Target, valine--tRNA ligase from Gammaproteobacteria: MDGAELLIPMAGFIDKDAEIARLAKEMAKLDGEIAAIEGKLSNEGFVSRAPEAVVAKERDRLAACKEGKVKLQEQQATIAAL

Starting antibody Fv, numbered sequentially along each chain: VH: EVQLVESGGGLVQPGGSLRLSCAASGFTFNNYDIHWVRQAPGKGLEWVAYIDPYAGYTSYADSVKGRFTISADTSKNTAYLQMNSLRAEDTAVYYCARGNWTLGGAIDYWGQGTLVTVSS VL: DIQMTQSPSSLSASVGDRVTITCRASQSDSYNLAWYQQKPGKAPKLLIYSADTLQSGVPSRFSGSRSGTDFTLTISSLQPEDFATYYCQQDYGLIFTFGQGTKVEIK

Modelled complex:
């Protein structure tokens, strides 16, 4: 039990395999979300007929998902280097 | 497991109102769209309404515009169909259905349906 | 906007027959046509999406194709469990339209 530890554990205390698996699961969730948003944005009917604000919301969501995935990839690389 | 459970069907008089609910579970609600599709006894499928819960965008079949309102409460993973000014031709089993854009917007899961009967 | 004309409205066939069902769209700007199977008392089930892509878990005897605004569902060798009603469905600007259905009956 680590109580109120707010710091990332020292390298010798991190279960690398568990953290890599956790990050992979989170990235897979983002991949699913990215695929769904890209599917909608590739629909000519949606893009051409939905209100501009609605389309913009989906584009912003896609950008946020992609940015989140990049951050998770960076975290995974950091853990793997320990 | 993906589940869609409709409720709120029943008998109502012409001109009356009824609210259907669709409780969703087993998936990330905001990643998918929700449809209402109805089927009159012995008849084919008729699309009724659509909502993108994330963007809040809605669309309706001409036969129900101005009378029906689809909505969603993302905190409850639930979609609704408010039906006003009901007519006999609105009598049908109403299905809640999930739209999946990784499948080109096709409907990949359906609820069991709830019966709405509009009769004097 | 898009009108879906599905034909035939019904057909009779024997186990082992090749069955073809057609939907014709009034416009050709959407490739998001799907095919559904419905058995009595049950909700519909997705068979084909994006005109020609088989849904997971659906037998390979089912196939879909497109030629212009004509879309075809084919069952290469009809099985006893395939006696059902089939619907096409397409969207145009997030307005969705079902065909009228084709009832496939045992001969």
């Amino acid at each position: 039990m680590d109580g109120a530890e707010l710091l990332i554990p020292m390298a010798g205390f991190i279960d690398k395999d568990a953290e890599i698996a956790r990050l992979a699961k989170e990235m897979a969730k983002l991949d699913g979300e990215i695929a769904a948003i890209e599917g909608k944005l590739s629909n000519e009917g949606f893009v051409s007929r939905a209100p501009e604000a609605v389309v913009a919301k989906e584009r912003d969501r896609l950008a946020a998902c992609k940015e989140g995935k990049v951050k998770l990839q960076e975290q995974q690389a950091t853990i793997a280097a320990l | 497991e993906v589940q869609l459970v409709e409720s709120g069907g029943g008998l109502v008089q012409p001109g009356g109102s009824l609210r259907l609910s669709c409780a969703a579970s087993g998936f990330t609600f905001n990643n998918y769209d929700i449809h209402w599709v109805r089927q009159a006894p012995g008849k084919g499928l008729e699309w009724v309404a659509y909502i993108d819960p994330y963007a809040g965008y809605t669309s309706y079949a001409d036969s129900v515009k101005g009378r029906f309102t689809i909505s969603a409460d993302t905190s409850k993973n639930t979609a609704y169909l408010q039906m006003n000014s009901l007519r006999a031709e609105d009598t049908a089993v109403y299905y809640c259905a999930r739209g999946n854009w990784t499948l080109g917007g096709a409907i990949d899961y359906w609820g069991q349906g709830t019966l709405v009967t509009v009769s004097s | 906007d898009i009108q879906m004309t599905q034909s035939p409205s019904s057909l009779s066939a024997s186990v082992g027959d090749r069955v073809t069902i057609t939907c014709r769209a009034s416009q050709s700007d959407s490739y998001n046509l799907a095919w559904y199977q419905q058995k009595p008392g049950k909700a519909p089930k997705l068979l084909i999406y994006s005109a020609d892509t088989l849904q997971s878990g659906v037998p390979s005897r089912f196939s879909g194709s497109r030629s212009g605004t004509d879309f075809t569902l084919t069952i290469s060798s009809l099985q006893p469990e395939d006696f059902a009603t089939y619907y096409c469905q397409q969207d145009y600007g997030l307005i969705f339209t079902f065909g009228q259905g084709t009832k496939v009956e045992i001969k």

All structures, and whether an edit raised, lowered or preserved binding, were computed rather than measured.

## Round 1

VH N30L + VH N31G changed CDR-H1. Both asparagines had hydrogen-bonded to target Arg61, VH Asn30 through its backbone, and VH Asn31 also rested against target Glu33. According to the prediction, the pair made the binder about as good at holding the target as the start, which remained the running best.

VH Leu30 kept the backbone bond, which needs no particular side chain, while VH Gly31 only grazed target Ala36 and Arg61. The VH Asn31 contacts therefore seemed dispensable.

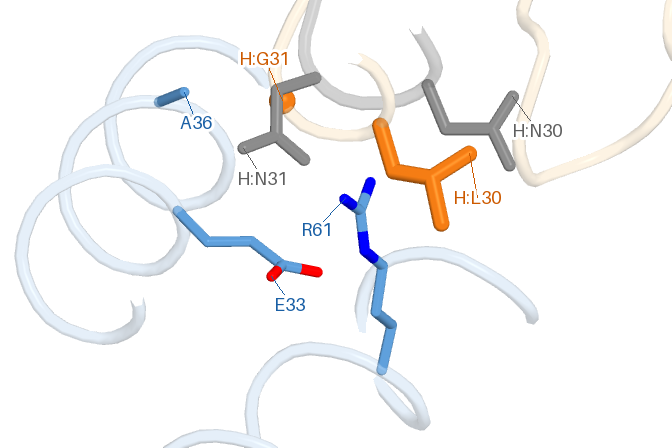
VH N30L + VH N31G beside target Glu33, Ala36 and Arg61, with old side chains gray, new ones orange and target residues blue. Here and below, any dashes link polar atoms that lie close in one sampled model; only those that persist from model to model count as bonds in the text.

## Round 2

VH Y54L + VH Y57P + VL D91N replaced two CDR-H2 rings and a CDR-L3 acid. VH Tyr54 had lain against target Lys57 and Arg61, and VH Tyr57 against target Ala50, Pro51 and Val54, while VL Asp91 skimmed target Asn43. With these edits, the binder was predicted to bind less avidly.

No reliable pose emerged. Lost aromatic surface or a proline-constrained loop may have contributed.

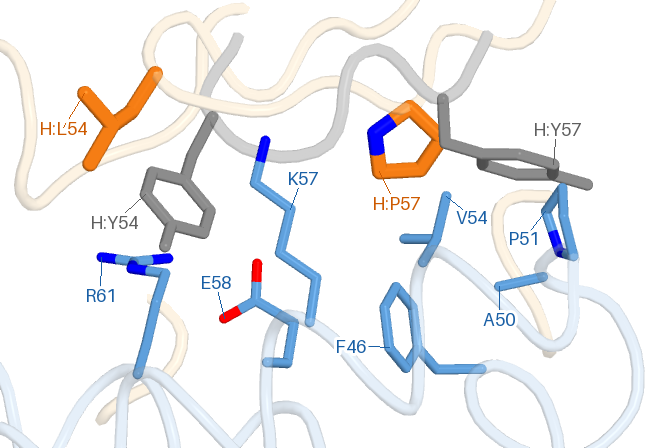
VH Y54L + VH Y57P near target Pro51, Val54, Lys57 and Arg61.

## Round 3

VL D91Y + VL L94A altered the aspartate near target Asn43 and the leucine against target Phe46. Incorporating them was expected to reduce affinity sharply.

The variant could not be placed with confidence. Alanine plausibly gave up hydrophobic contact, and tyrosine may have crowded CDR-L3.

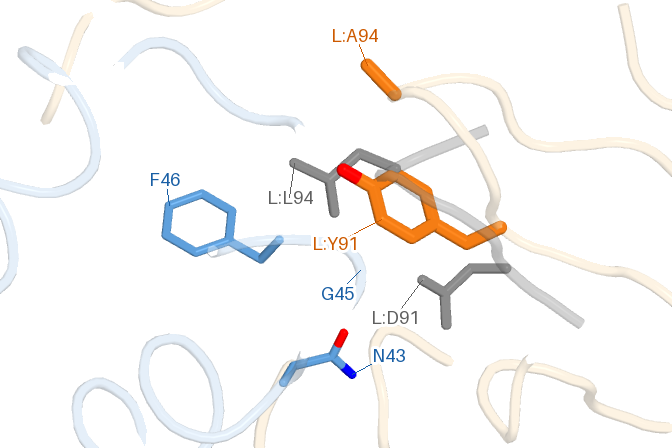
VL D91Y + VL L94A with target Asn43, Gly45 and Phe46.

## Round 4

VH D33K + VH Y57M replaced a salt-bridge partner of target Lys40 and the ring over target Ala50, Pro51 and Val54. The prediction made this binder far worse at holding the target.

Its pose was uncertain, but a positive charge facing target Lys40 could have turned attraction into repulsion.

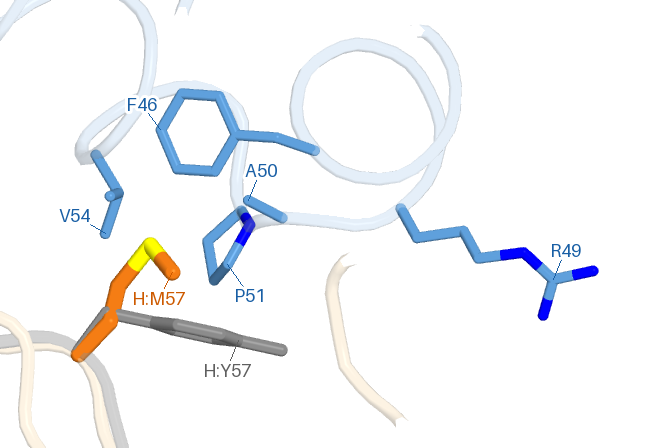
VH Y57M, overlaid on the earlier pose, with target Ala50, Pro51 and Val54.

## Round 5

VH D52E + VH W101F + VL G93R spanned three loops. VH Asp52 had formed a salt bridge with target Lys40, close to target Glu58. VH Trp101 in CDR-H3 had covered target Gly39, Lys40 and Asn43, and VL Gly93 had brushed target Gly45 and Arg49. With these edits, modelled binding was less avid.

No dependable structure explained this. A longer acid, a smaller ring and an added positive charge near target Arg49 were all possible causes.

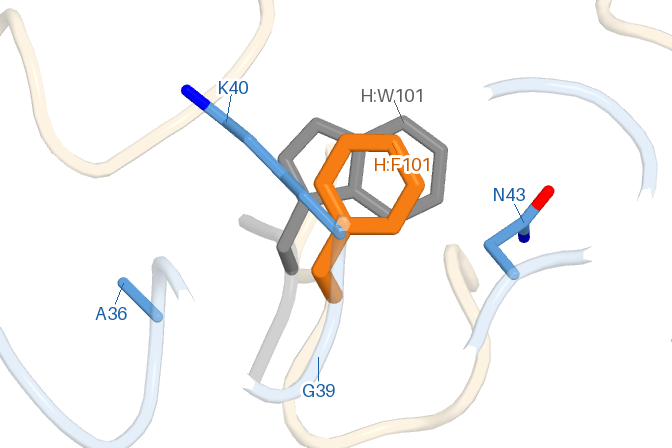
VH W101F with target Ala36, Gly39, Lys40 and Asn43.

## Round 6

VH Y50P + VH Y54F + VH Y57K exchanged three CDR-H2 tyrosines. The first had just reached target Lys40, the second leaned on target Lys57 and Arg61, and the third covered the patch around target Pro51. Incorporating the edits greatly reduced predicted affinity.

The contacts were unresolved. Proline may have distorted the strand entering the loop, and lysine seemed a poor match for a nonpolar patch.

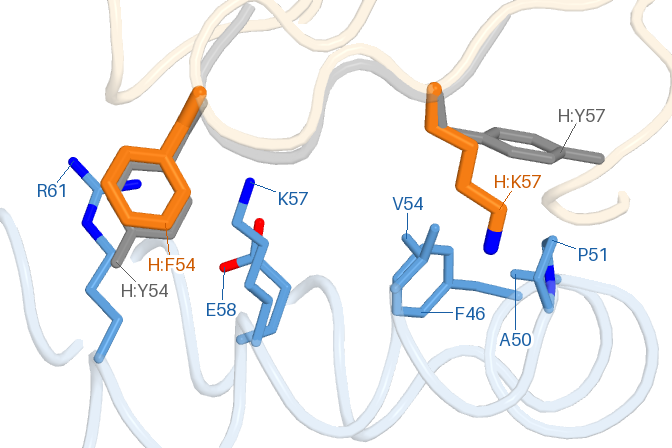
VH Y54F + VH Y57K, overlaid on the earlier pose, with target Pro51, Val54, Lys57 and Arg61.

## Round 7

VH D52G + VH Y54F + VL L94T changed the acid paired with target Lys40, the ring against target Lys57 and Arg61, and the leucine on target Phe46. According to the prediction, the binder became much worse at holding the target.

No trustworthy pose was found. Losing a salt bridge and hydrophobic surface together was a plausible cause.

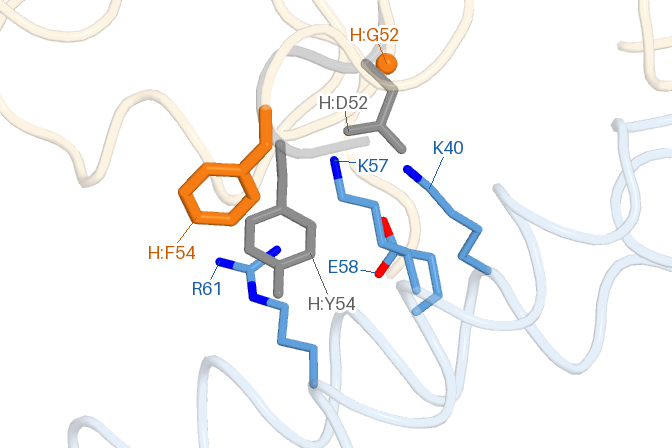
VH D52G + VH Y54F, overlaid on the earlier pose, with target Lys40, Lys57, Glu58 and Arg61.

## Round 8

VH D52S + VH Y54L again replaced that acid at target Lys40 and the ring at target Lys57 and Arg61. With this pair, the binder was expected to bind far less avidly, leaving the start as the running best.

The binding geometry was unclear. Serine could not supply the lost charge, although the leucine may also have mattered.

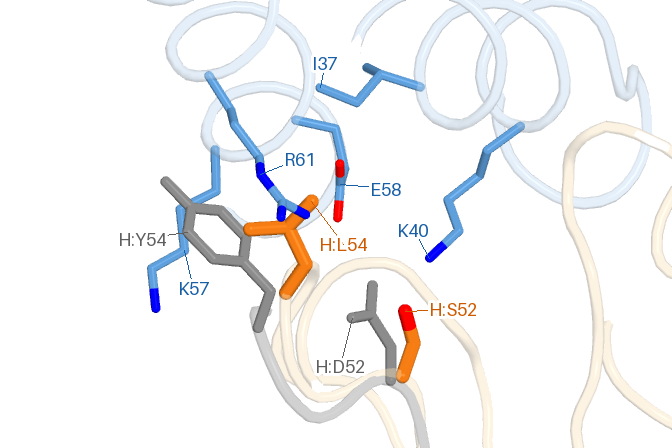
VH D52S + VH Y54L, overlaid on the earlier pose, with target Lys40, Lys57, Glu58 and Arg61.

## Round 9

VH A55D + VH G56D + VH Y57L rewrote a stretch of CDR-H2. The alanine had lightly touched target Val54, Lys57 and Glu58, the glycine had no lasting contact, and the tyrosine covered target Ala50, Pro51 and Val54. Incorporating these edits boosted predicted affinity, and all three entered the running best.

VH Asp55 formed salt bridges with target Lys40 and Lys57 and sat against target Val54 and Glu58. VH Asp56 made no stable contact, VH Leu57 met target Pro51, and VH Asp33 lost its bridge to target Lys40. Engaging two lysines probably outweighed repulsion from target Glu58, though no edit was tested alone.

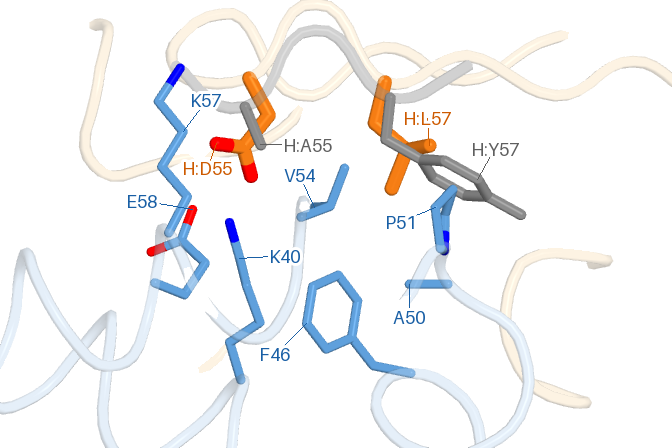
VH A55D + VH Y57L with target Lys40, Pro51, Val54, Lys57 and Glu58.

## Round 10

VH L57E + VL Y31W replaced the leucine on target Pro51 and a CDR-L1 tyrosine on target Glu44 and Gly45. The prediction had the binder holding the target less well than the running best.

VH Glu57 touched target Val54 and paired with target Lys57, but VL Trp31 found no steady partner. New polar links reached target Lys40, Asn43 and Arg61, while VH Asp55 lost its bridge to target Lys40, VH Tyr54 its packing against target Lys57, and VH Asn31 its bond to target Arg61. The rearrangement apparently cost more than it returned.

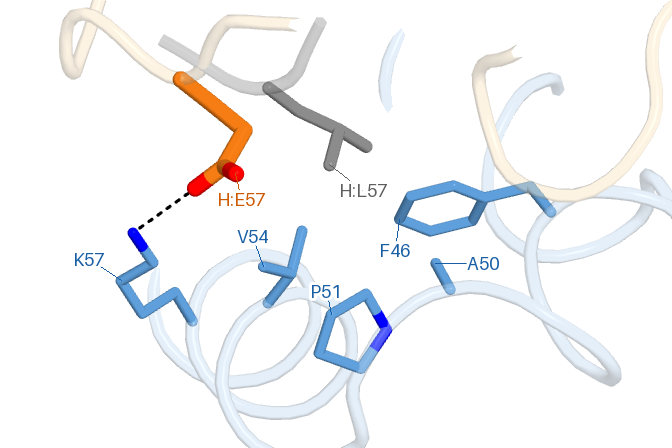
VH L57E with target Pro51, Val54 and Lys57.

## Round 11

VH N31E + VH L57F + VH W101Q changed the asparagine at target Glu33 and Arg61, the leucine on target Pro51, and the tryptophan across target Gly39, Lys40, Asn43 and Phe46. With them, computed binding was far less avid.

No convincing pose resulted. Glutamine probably could not replace the broad indole surface, and the new glutamate may have repelled target Glu33.

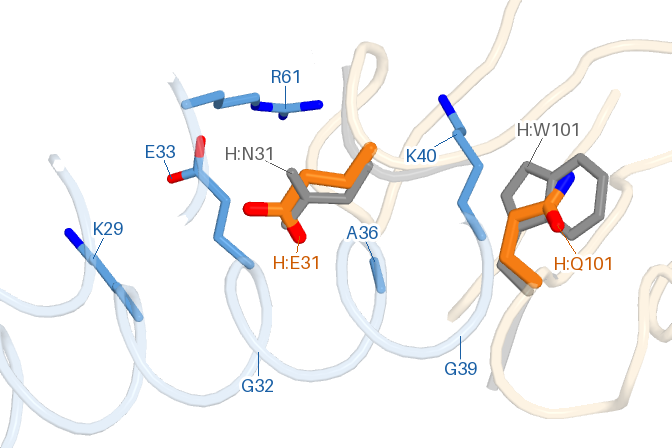
VH N31E + VH W101Q, overlaid on the earlier pose, with target Glu33, Gly39, Lys40 and Arg61.

## Round 12

VH Y54R + VL L94F replaced the tyrosine against target Lys57 and Arg61 and the leucine that by then rested on target Ala50. Incorporating them raised predicted affinity, and both joined the running best.

VH Arg54 formed salt bridges with target Glu33 and Glu58 while lying against the like-charged target Arg61, which lost its hydrogen bonds to VH Asn30 and VH Asn31. VL Phe94 reached both target Phe46 and Ala50. The new charge pairs, the wider hydrophobic contact or both could have explained the gain.

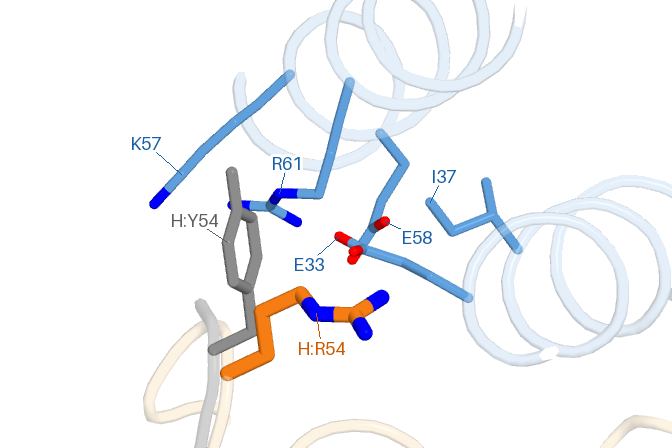
VH Y54R with target Glu33, Lys57, Glu58 and Arg61.

## Round 13

VH D52W + VH L57I exchanged an acid bridging to target Lys40 and a leucine now only grazing target Phe46 and Val54. According to the prediction, this left the binder far worse at holding the target.

The pose was undetermined. A bulky, uncharged ring in place of the acid seemed a likelier cause than the conservative isoleucine.

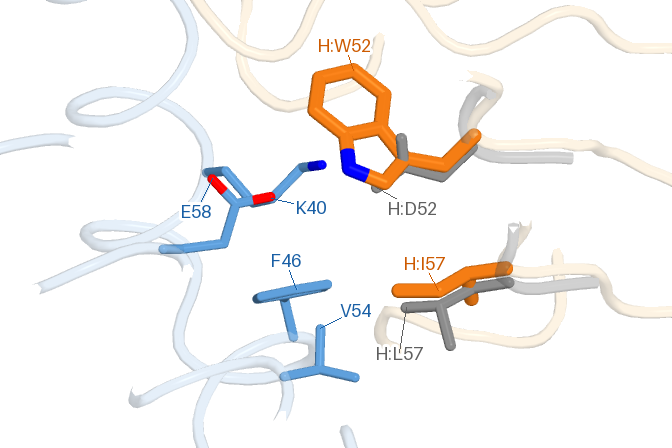
VH D52W + VH L57I, overlaid on the earlier pose, with target Lys40, Phe46, Val54 and Glu58.

## Round 14

VH R54Y + VL D91H reverted the arginine paired with target Glu33 and Glu58 and replaced the aspartate skimming target Asn43. With these edits, the binder was predicted to bind more avidly and became the running best.

VH Tyr54 lay against target Lys57, Glu58 and Arg61, with a backbone hydrogen bond to that lysine. VL His91 hardly touched target Asn43, but VL Asn32 gained a hydrogen bond to it. VH Asn31 regained its bond to target Arg61, and VL Tyr31 left target Glu44. Relieving repulsion at target Arg61 may have helped, as may an indirect effect of the histidine.

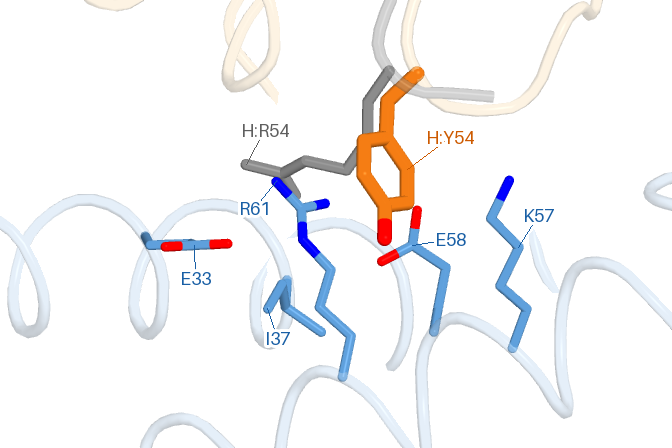
VH R54Y with target Glu33, Lys57, Glu58 and Arg61.

## Round 15

VH G105N + VL H91N changed a CDR-H3 glycine without lasting target contact and the histidine near target Asn43. Incorporating them lowered expected affinity.

Neither asparagine engaged the target steadily, and the hydrogen bonds from VH Tyr54 to target Lys57 and from VL Asn32 to target Asn43 disappeared. Replacing the flexible glycine may have shifted the loops.

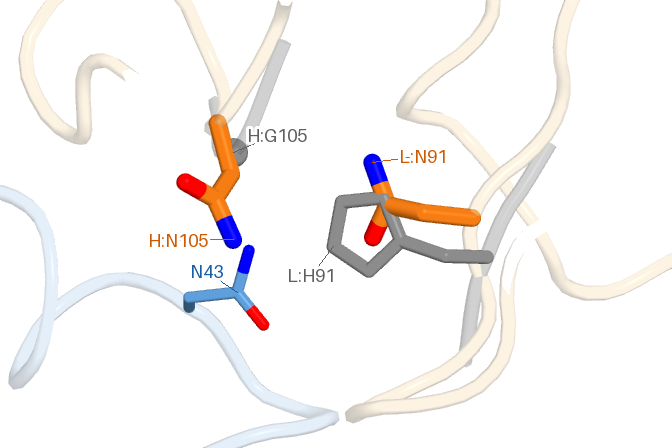
VH G105N + VL H91N with target Asn43.

## Round 16

VH D33S + VL H91N replaced an aspartate no longer in steady target contact and the same histidine near target Asn43. The prediction left the binder about equally able to hold the target, so the running best stood.

VL Asn91 grazed target Asn43, VL Asn32 lost its bond there, and VH Trp101 came off target Phe46. These losses seemed tolerable, pointing to VH G105N as the likelier problem in round 15.

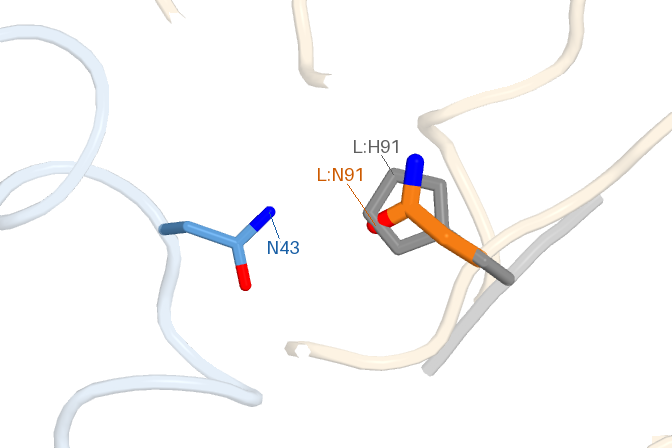
VL H91N with target Asn43.

## The overall best

The round 14 design was the overall best, with a confidently modelled interface and far better predicted binding than the start. It carried VH A55D + VH G56D + VH Y57L + VL D91H + VL L94F.

Its sequence: VH: EVQLVESGGGLVQPGGSLRLSCAASGFTFNNYDIHWVRQAPGKGLEWVAYIDPYDDLTSYADSVKGRFTISADTSKNTAYLQMNSLRAEDTAVYYCARGNWTLGGAIDYWGQGTLVTVSS VL: DIQMTQSPSSLSASVGDRVTITCRASQSDSYNLAWYQQKPGKAPKLLIYSADTLQSGVPSRFSGSRSGTDFTLTISSLQPEDFATYYCQQHYGFIFTFGQGTKVEIK

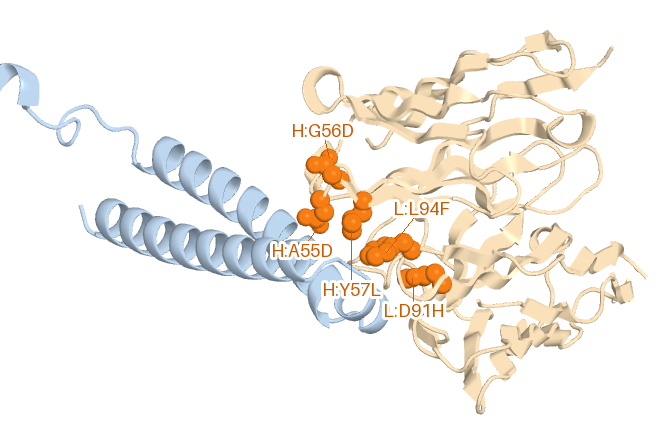
The final complex, with the target pale blue, the binder pale orange and side chains that differ from the start as orange spheres.

## What this target wanted

The predictions favored short acids at VH 52 and VH 55, both facing target Lys40 and the latter also reaching target Lys57. Around them they favored aromatic surface: VH Tyr54 along target Lys57, Glu58 and Arg61, VH Trp101 over target Gly39, Lys40 and Asn43, VL Tyr92 on target Gly45 and Arg49, and VL Phe94 on target Phe46, Arg49 and Ala50. A nonpolar leucine at VH 57 suited target Pro51 and Val54, while VH 30 and VH 31 appeared tolerant.

The predictions disfavored every variant that replaced VH Asp52, even with glutamate, or VH Trp101. The same held for variants with proline in CDR-H2, lysine at VH 33, a charge at VH 57, a small residue at VL 94 or asparagine at VH 105. Because edits always came in groups, each of these preferences remained an inference.